Mutating a minibinder against a polyphenol oxidase domain protein

The target is a polyphenol oxidase C-terminal domain-containing protein from asterids.

Target sequence: MKRLNSQQFPIKLDKAVRVTVPRPKKSRSRSEKAKEEEILLIHGIEVNREAFVKFDVIINDKDETVIRPIHSEFAGSFVHMPRMHKEGAANIKTCLRLGITHLLEDLGAEEDDGIMVTFVPKQGHGDVTIGGAKIEFDS

Starting binder sequence: ELERLVGEYQDDDNSYFAVFKVKNRYLAVYYDPKTGSVMATTVPPRKGNLKKIDNFKPKDKELLALILRLLR

Predicted starting complex, target first:
């Protein structure tokens, strides 16, 4: 497993990568949580249109257990299936926005200044680049 | 572990999303028809108002295949 800080983006996801992402706010009130969703934004995702890519996004995993969608640490997933399209760039550029408000409650991490994010490639190792990860609030 | 489709929704911009119950949590799966990509995120029920799907009509067999890959 490769560990990176946020200054080492962009990354080519050829093996599992772990990064710490700071939270702009912590210990949010019930009113704040009702008005705004805490979003983990995985930005600058680039994948070749013809590649089959899958990766999972895991938060605060421990014990090196394989995390599946039933686990509280599972934040989300990205899949791209190859499609032959008559127009468009050879690379797809996109982002992945993951709501994590209730996930952080479930993990007991609401008072933490940051989270540990693990990107786990499942398909197409090395065929996707990630530009960065940050936390935003969306109303 | 049990995974089942709980609801299916279509947005105004023709994006699809489906909600699955996975043990003690809900998983929303979104399909972006512009890129052909599928994204999944956790969502707790806020008001518990999930529509039942009497006649699931996948407009896109590729969407169903992508959803199943996310759940593997």
């Amino acid at each position: 497993m490769k560990r990176l800080n946020s200054q080492q983006f962009p990354i080519k996801l050829d093996k599992a990568v772990r990064v710490t992402v700071p939270r702009p706010k912590k210990s949010r009130s019930r009113s704040e949580k009702a008005k705004e969703e805490e979003i983990l934004l995985i930005h600058g995702i680039e994948v070749n249109r013809e590649a089959f890519v899958k990766f999972d996004v895991i938060i605060n995993d421990k014990d090196e257990t394989v995390i599946r969608p039933i686990h509280s640490e599972f934040a989300g997933s990205f899949v791209h299936m190859p499609r032959m399209h008559k127009e468009g760039a050879a690379n797809i550029k996109t982002c992945l926005r993951l709501g994590i408000t209730h996930l952080l409650e479930d993990l007991g991490a609401e008072e933490d200044d940051g989270i540990m994010v693990t990107f786990v490639p499942k398909q197409g190792h090395g065929d996707v680049t990630i530009g960065g990860a940050k936390i935003e609030f969306d109303s | 572990e049990l995974e089942r489709l709980v609801g299916e929704y279509q947005d105004d911009d023709n994006s699809y999303f489906a909600v699955f119950k996975v043990k003690n949590r809900y998983l929303a799966v979104y399909y972006d028809p512009k890129t052909g990509s599928v994204m999944a995120t956790t969502v707790p029920p806020r008001k518990g108002n999930l529509k039942k799907i009497d006649n699931f009509k996948p407009k896109d067999k590729e969407l169903l295949a992508l959803i199943l890959r996310l759940l593997r």

All structures and binding effects here are computed, not measured.

Trial 1. The variant with Ser37 to Ile and Arg69 to Ile is predicted to gain much binding strength over the starting design. On the binder's fourth strand, Ile37 trades serine's hydrogen bond to target His80 for packing against Thr94. In the helix, Ile69 reaches target Met81 and Lys54, where arginine had no steady partner. Added nonpolar contact probably helps, and both mutations carry forward.

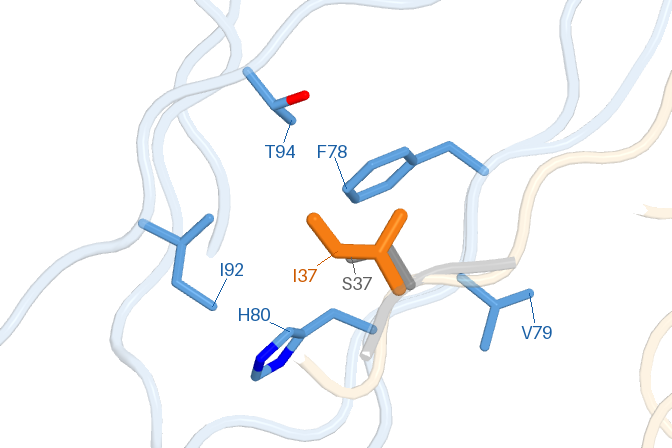
Ser37 to Ile, old side chain gray and new orange, with target Phe78, His80 and Thr94 in blue. In every panel, a dashed line is a polar contact in that particular model; the text goes by what most predictions agree on, which may be fewer bonds.

Trial 2. The Glu3 to Val and Leu70 to Val mutant is expected to bind more avidly than the running best. Position 3, on the first strand, has no steady target contact either way. In the helix, Val70 keeps a backbone hydrogen bond to target Lys54 but loses leucine's packing against Val79. The contacts do not explain the gain. Both mutations are kept.

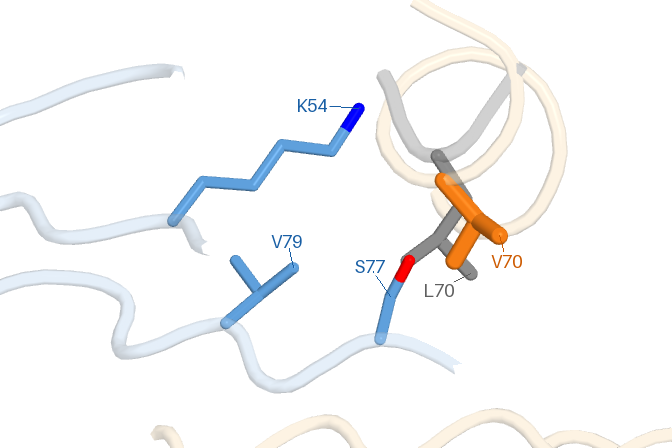
Leu70 to Val, with target Lys54, Ser77 and Val79.

Trial 3. For predicted binding, Lys34 to Val with Ile37 to Thr is very harmful. Loop residue Val34 gains a backbone hydrogen bond to target Arg83. Thr37 still meets target Phe78 but exchanges Thr94 for His80, and binder Val38 slips off target Val79. A smaller, more polar residue at 37 may cover this patch less well.

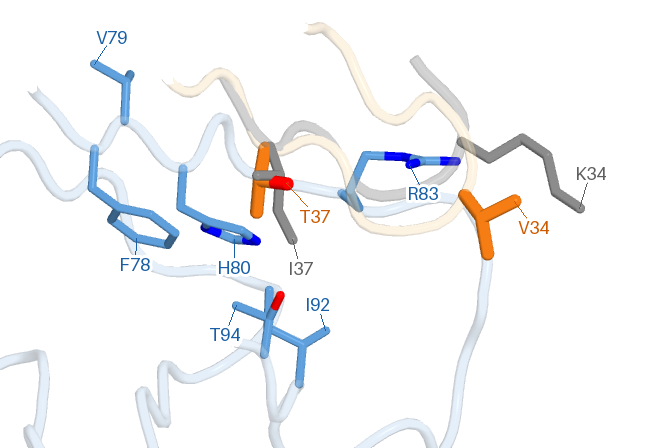
Ile37 to Thr and Lys34 to Val, with target Phe78, Arg83 and Thr94.

Trial 4. Modelled affinity after Thr35 to Trp, Ala40 to Leu, Thr42 to Phe and Arg72 to Tyr is sharply reduced. Trp35 adds packing against target Ile92, and Leu40 against target Phe74 and Ser77. However, Phe42 only grazes target Phe74, where threonine rested, and Tyr72 loses a backbone hydrogen bond to target Arg68. A ring at 42, on the fourth strand, may be too bulky.

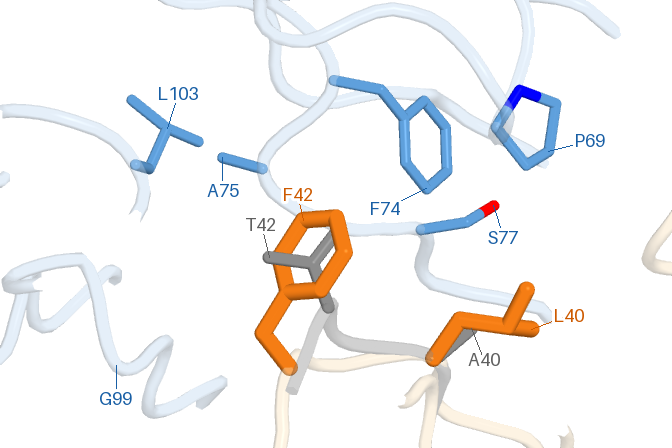
Thr42 to Phe and Ala40 to Leu, with target Phe74, Ala75 and Ser77.

Trial 5. The variant assessed here carries Arg25 to Tyr, Ile37 to Val, Arg46 to Ala and Lys47 to Arg, and its computed binding is far weaker than that of the running best. On the third strand, Arg25 donates hydrogen bonds to the backbone of target Pro69, His71 and Phe74; tyrosine bonds to Asp106 instead. Val37 loses target Thr94, and position 47 loses its salt bridge to target Glu37. Any of these losses could contribute.

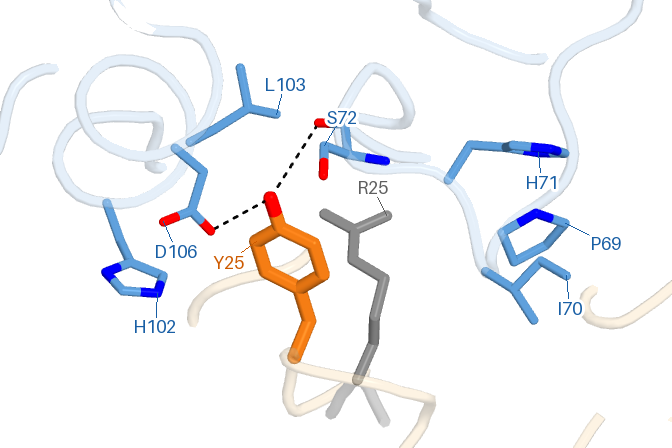
Arg25 to Tyr, with target Pro69, His71, Ser72 and Asp106.

Trial 6. When Ala40 to Leu and Arg46 to Phe go into the binder, predicted affinity roughly holds. Leu40 retains the backbone pairing with target Ser77 and adds packing there and at Phe74, while loop position 46 still has no steady partner. There seems to be room for leucine at 40, so it is unlikely to explain trial 4 alone. Neither mutation is kept.

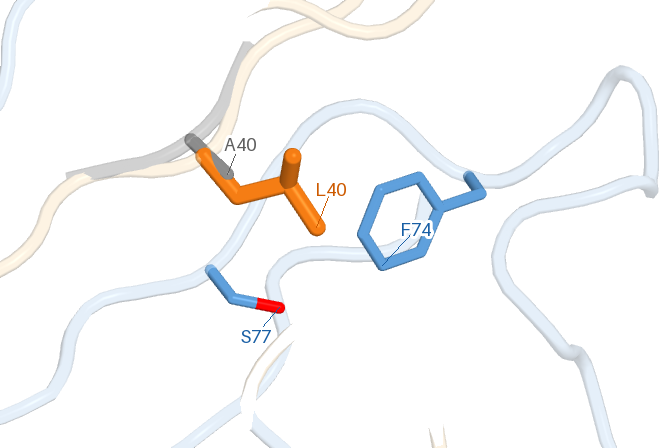
Ala40 to Leu, with target Phe74 and Ser77.

Trial 7. With Ile37 to Asn and Leu71 to Gln, the modelled interaction loses much strength against the running best. Asn37 hydrogen bonds to target His80, as serine did, and gives up Thr94. In the helix, Gln71 loses the backbone bond to target Arg68 and only brushes Pro69. The new polar contact appears a poor substitute for hydrophobic packing.

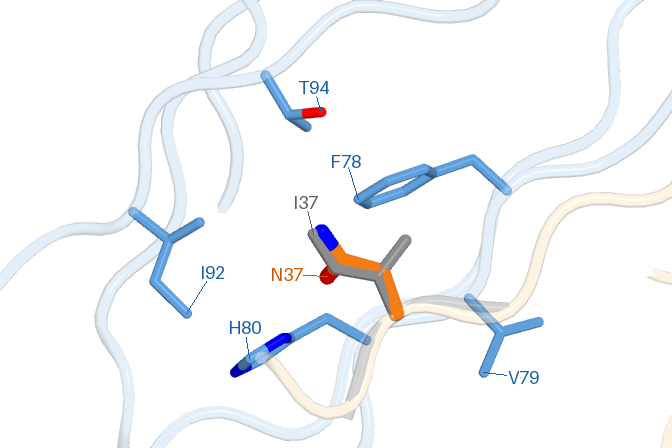
Ile37 to Asn, with target Phe78, His80 and Thr94.

Trial 8. The Lys23 to Arg and Gly36 to Asp mutant is expected to bind less avidly than the running best. Arg23 lies against target Ile70 as lysine did. Asp36 keeps its backbone pairing with target Met81 and adds a salt bridge to Arg83, but neighboring binder residues Pro33, Ile37 and Val38 each lose a contact. Replacing glycine may distort the fourth strand.

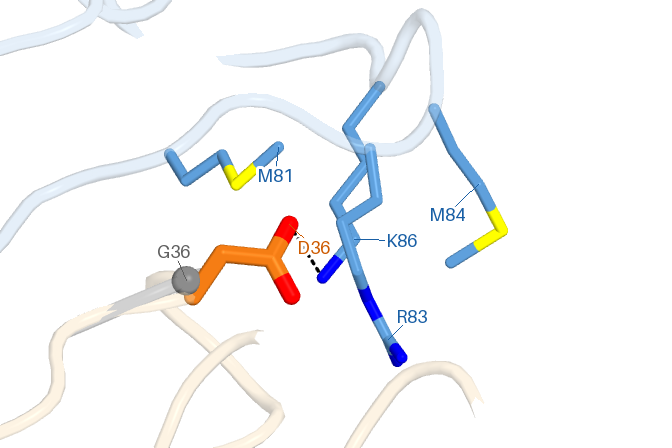
Gly36 to Asp, with target Met81 and Arg83.

Trial 9. Arg25 to Asn with Thr41 to Leu is highly detrimental to computed binding. Position 41 skims the target with either side chain. Asn25, however, retains none of arginine's steady contacts along the target loop from Pro69 to Phe74. Asparagine can donate hydrogen bonds too, but is probably too short to reach those carbonyls.

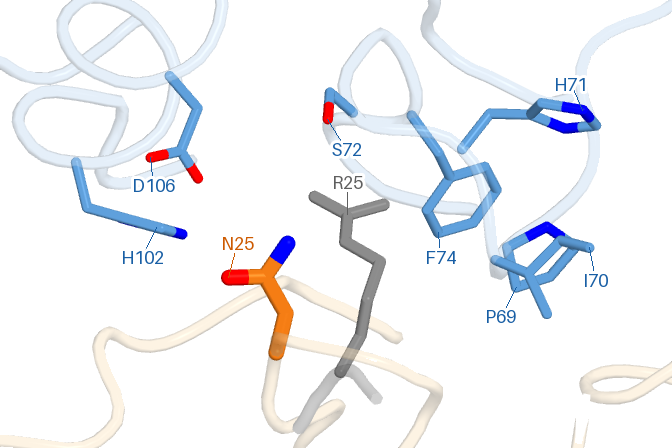
Arg25 to Asn, with target Pro69, His71 and Phe74.

Trial 10. After Met39 to Tyr and Leu71 to Ile, predicted affinity is greatly reduced. Midway along the fourth strand, Met39 lies against target Phe78 and Leu96, whereas tyrosine keeps only Leu96. Ile71 loses the backbone bond to target Arg68 and most contact with Pro69. Flexible methionine may fit better than a rigid ring, though the mutations' effects cannot be separated.

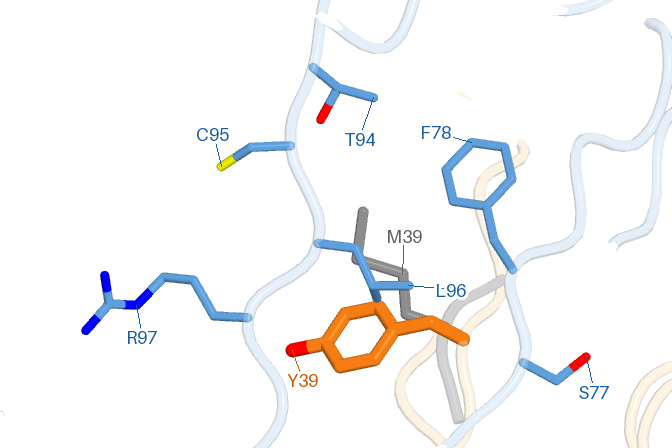
Met39 to Tyr, with target Phe78 and Leu96.

Trial 11. Here the variant has Tyr31 to Leu and Met39 to Gln, and its modelled binding is much weaker than that of the running best. Leu31, on the third strand, cannot make tyrosine's hydrogen bond to target Arg83. Gln39 bonds to the backbone of target Cys95 but leaves Phe78. Glutamine is about methionine's length, so its polarity may be part of the problem.

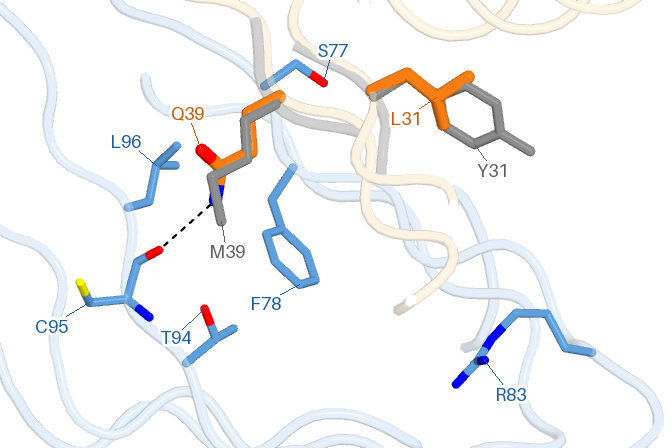
Met39 to Gln and Tyr31 to Leu, with target Phe78, Arg83 and Cys95.

Trial 12. Putting Arg46 to Asn and Arg72 to Gln into the binder leaves computed affinity about the same. Position 46 again makes no lasting contact, and terminal Gln72 swaps a backbone hydrogen bond to target Arg68 for glancing contacts. Both positions look peripheral, and the running best stands.

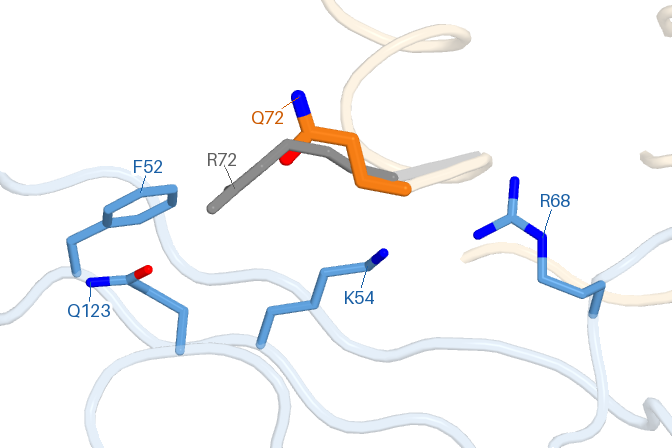
Arg72 to Gln, with target Lys54 and Arg68.

Trial 13. The interaction made by the Gly36 to Val and Val38 to Tyr variant is predicted to weaken greatly against the running best. Both residues keep their backbone pairing and add packing against target Met81. Meanwhile binder Tyr31, Thr35 and Pro44 lose contacts with target Arg83, His80 and His102, respectively. The extra bulk may shift how the whole strand sits.

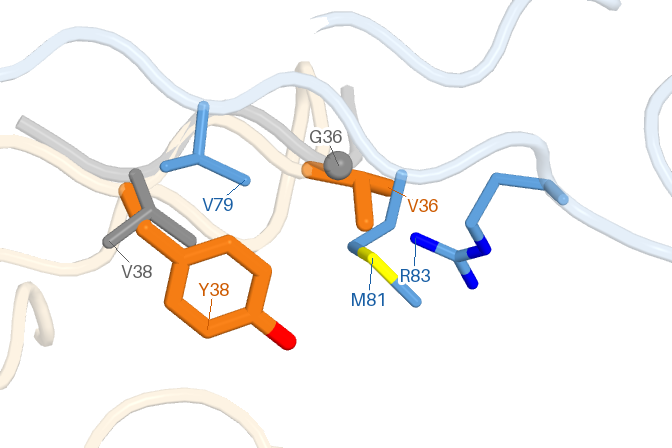
Val38 to Tyr and Gly36 to Val, with target Val79, Met81 and Arg83.

Trial 14. The Ile37 to Phe and Pro44 to Ile mutant is expected to bind less tightly than the running best. Phe37 keeps target Phe78 and Thr94 and adds His80 and Ile92, while Ile44 rests against target His102 as proline did. The contacts do not account for the decline; losing proline's rigidity in the loop is one possibility.

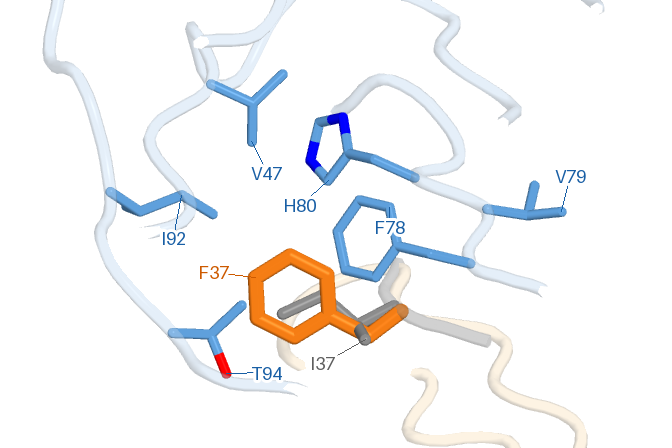
Ile37 to Phe, with target Phe78, His80, Ile92 and Thr94.

Trial 15. For modelled binding, combining Leu27 to Ile, Thr41 to Ala, Thr42 to Ala and Leu66 to Ala is beneficial. On the third strand, Ile27 adds target Pro69 to its contact with Phe74. Ala42 leaves target Phe74 but pairs with the backbone of Ala75 and hydrogen bonds through its own backbone to His102. Ala41 and Ala66 make little or no contact, while binder Glu62 newly engages target Met81 and Arg83. Smaller side chains may let the strand pairing extend, though no mutation is isolated. All four carry forward.

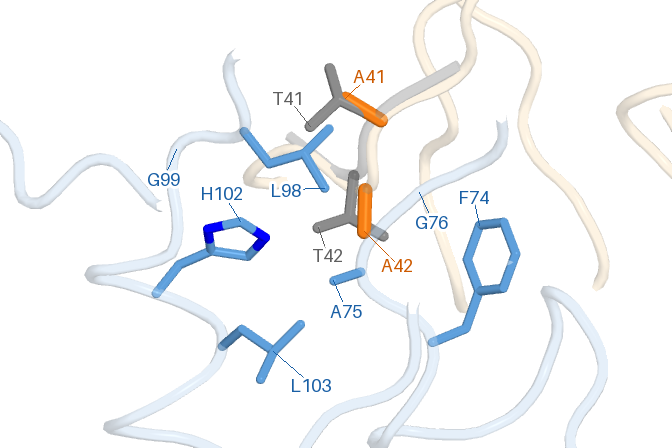
Thr42 to Ala and Thr41 to Ala, with target Phe74, Ala75 and His102.

Trial 16. Computed affinity after Arg25 to Glu, Ile37 to Thr, Met39 to Lys and Glu62 to Asp is far lower. Glu25 cannot donate arginine's hydrogen bonds to the target backbone. Thr37 loses target Thr94, and Asp62 keeps the salt bridge to target Arg83 but leaves Met81. Lys39 preserves methionine's packing and adds hydrogen bonds, yet a charge beside target Phe78 and Leu96 may be costly.

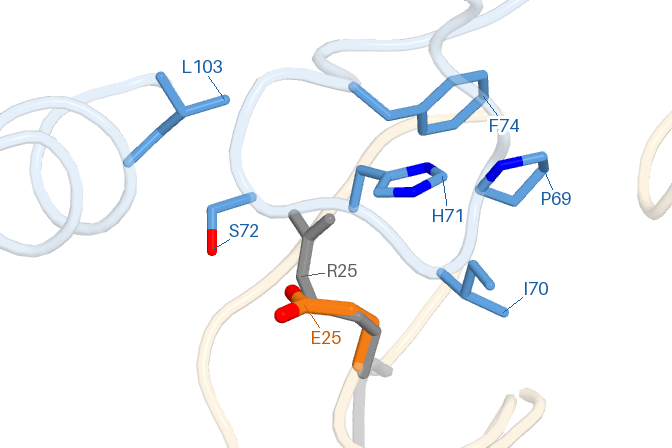
Arg25 to Glu, with target Pro69, Ile70, His71 and Phe74.

Trial 17. This variant carries Met39 to Asn and Val43 to Ile, and its predicted binding is weaker than that of the running best. Loop position 43 only grazes target His102 in either form. Asn39 keeps target Leu96 but loses Phe78, which points to the short, polar side chain as the likelier cause.

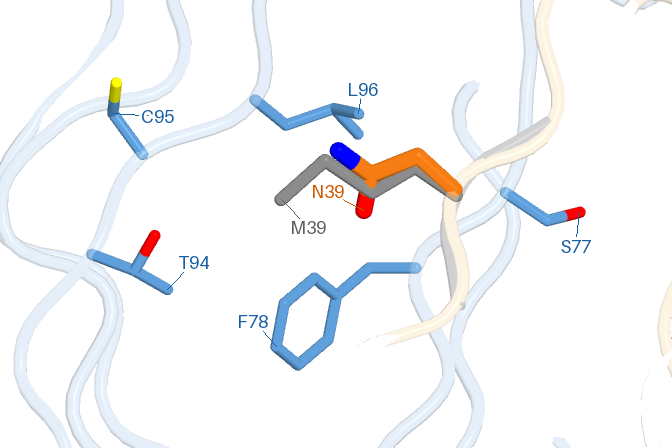
Met39 to Asn, with target Phe78 and Leu96.

Trial 18. When Asp32 to Ser, Thr35 to Ser, Ala42 to Ser and Val70 to Lys enter the binder, modelled affinity falls steeply. The serines preserve existing contacts, and Ser42 adds a hydrogen bond to target His102. Lys70 loses the packing against target Val79 that valine makes in the running best, and binder Arg25 trades part of its backbone network for a salt bridge to target Asp106. Either loss could contribute.

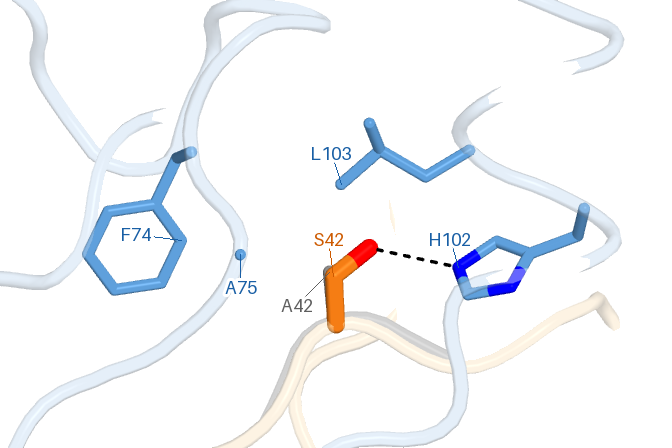
Ala42 to Ser, with target Ala75 and His102.

The best design overall comes from trial 15 and includes the mutations of trials 1 and 2. It is predicted to bind far better than the start, with a confidently modelled interface.

Final binder sequence: ELVRLVGEYQDDDNSYFAVFKVKNRYIAVYYDPKTGIVMAAAVPPRKGNLKKIDNFKPKDKELLAAILIVLR

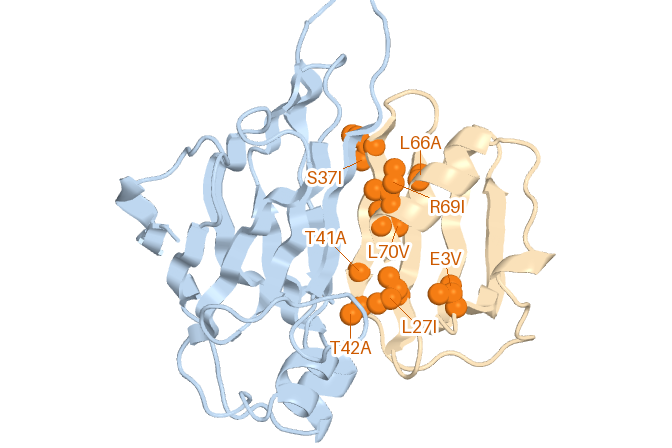
The final complex, target pale blue and binder pale orange, with side chains that differ from the start as orange spheres.

The predictions favor a binder whose fourth strand pairs with the target backbone, with Gly36, Val38, Ala40 and Ala42 facing target Met81, Val79, Ser77 and Ala75. Small side chains suit these positions, although 40 tolerates leucine. Between them, medium-sized hydrophobic residues do best: Ile37 against target Thr94, and Met39 against target Phe78 and Leu96.

Beside the strand, the models favor a long hydrogen bond donor, Arg25, for the backbone of the target's Pro69 to Phe74 loop, with nonpolar binder Ile27 alongside. From the helix, aliphatic Ile69 and Val70 cover the patch around target Val79, and acidic Glu62 meets target Arg83. Binder positions 46 and 72 appear permissive.

The predictions disfavor replacing Arg25, polar or aromatic residues at 37 and 39, bulk at 36, 38 and 42, and lysine at 70. These preferences are inferred from mutations made in groups. Across those groups, an added hydrogen bond or salt bridge seldom seems to repay the loss of existing packing.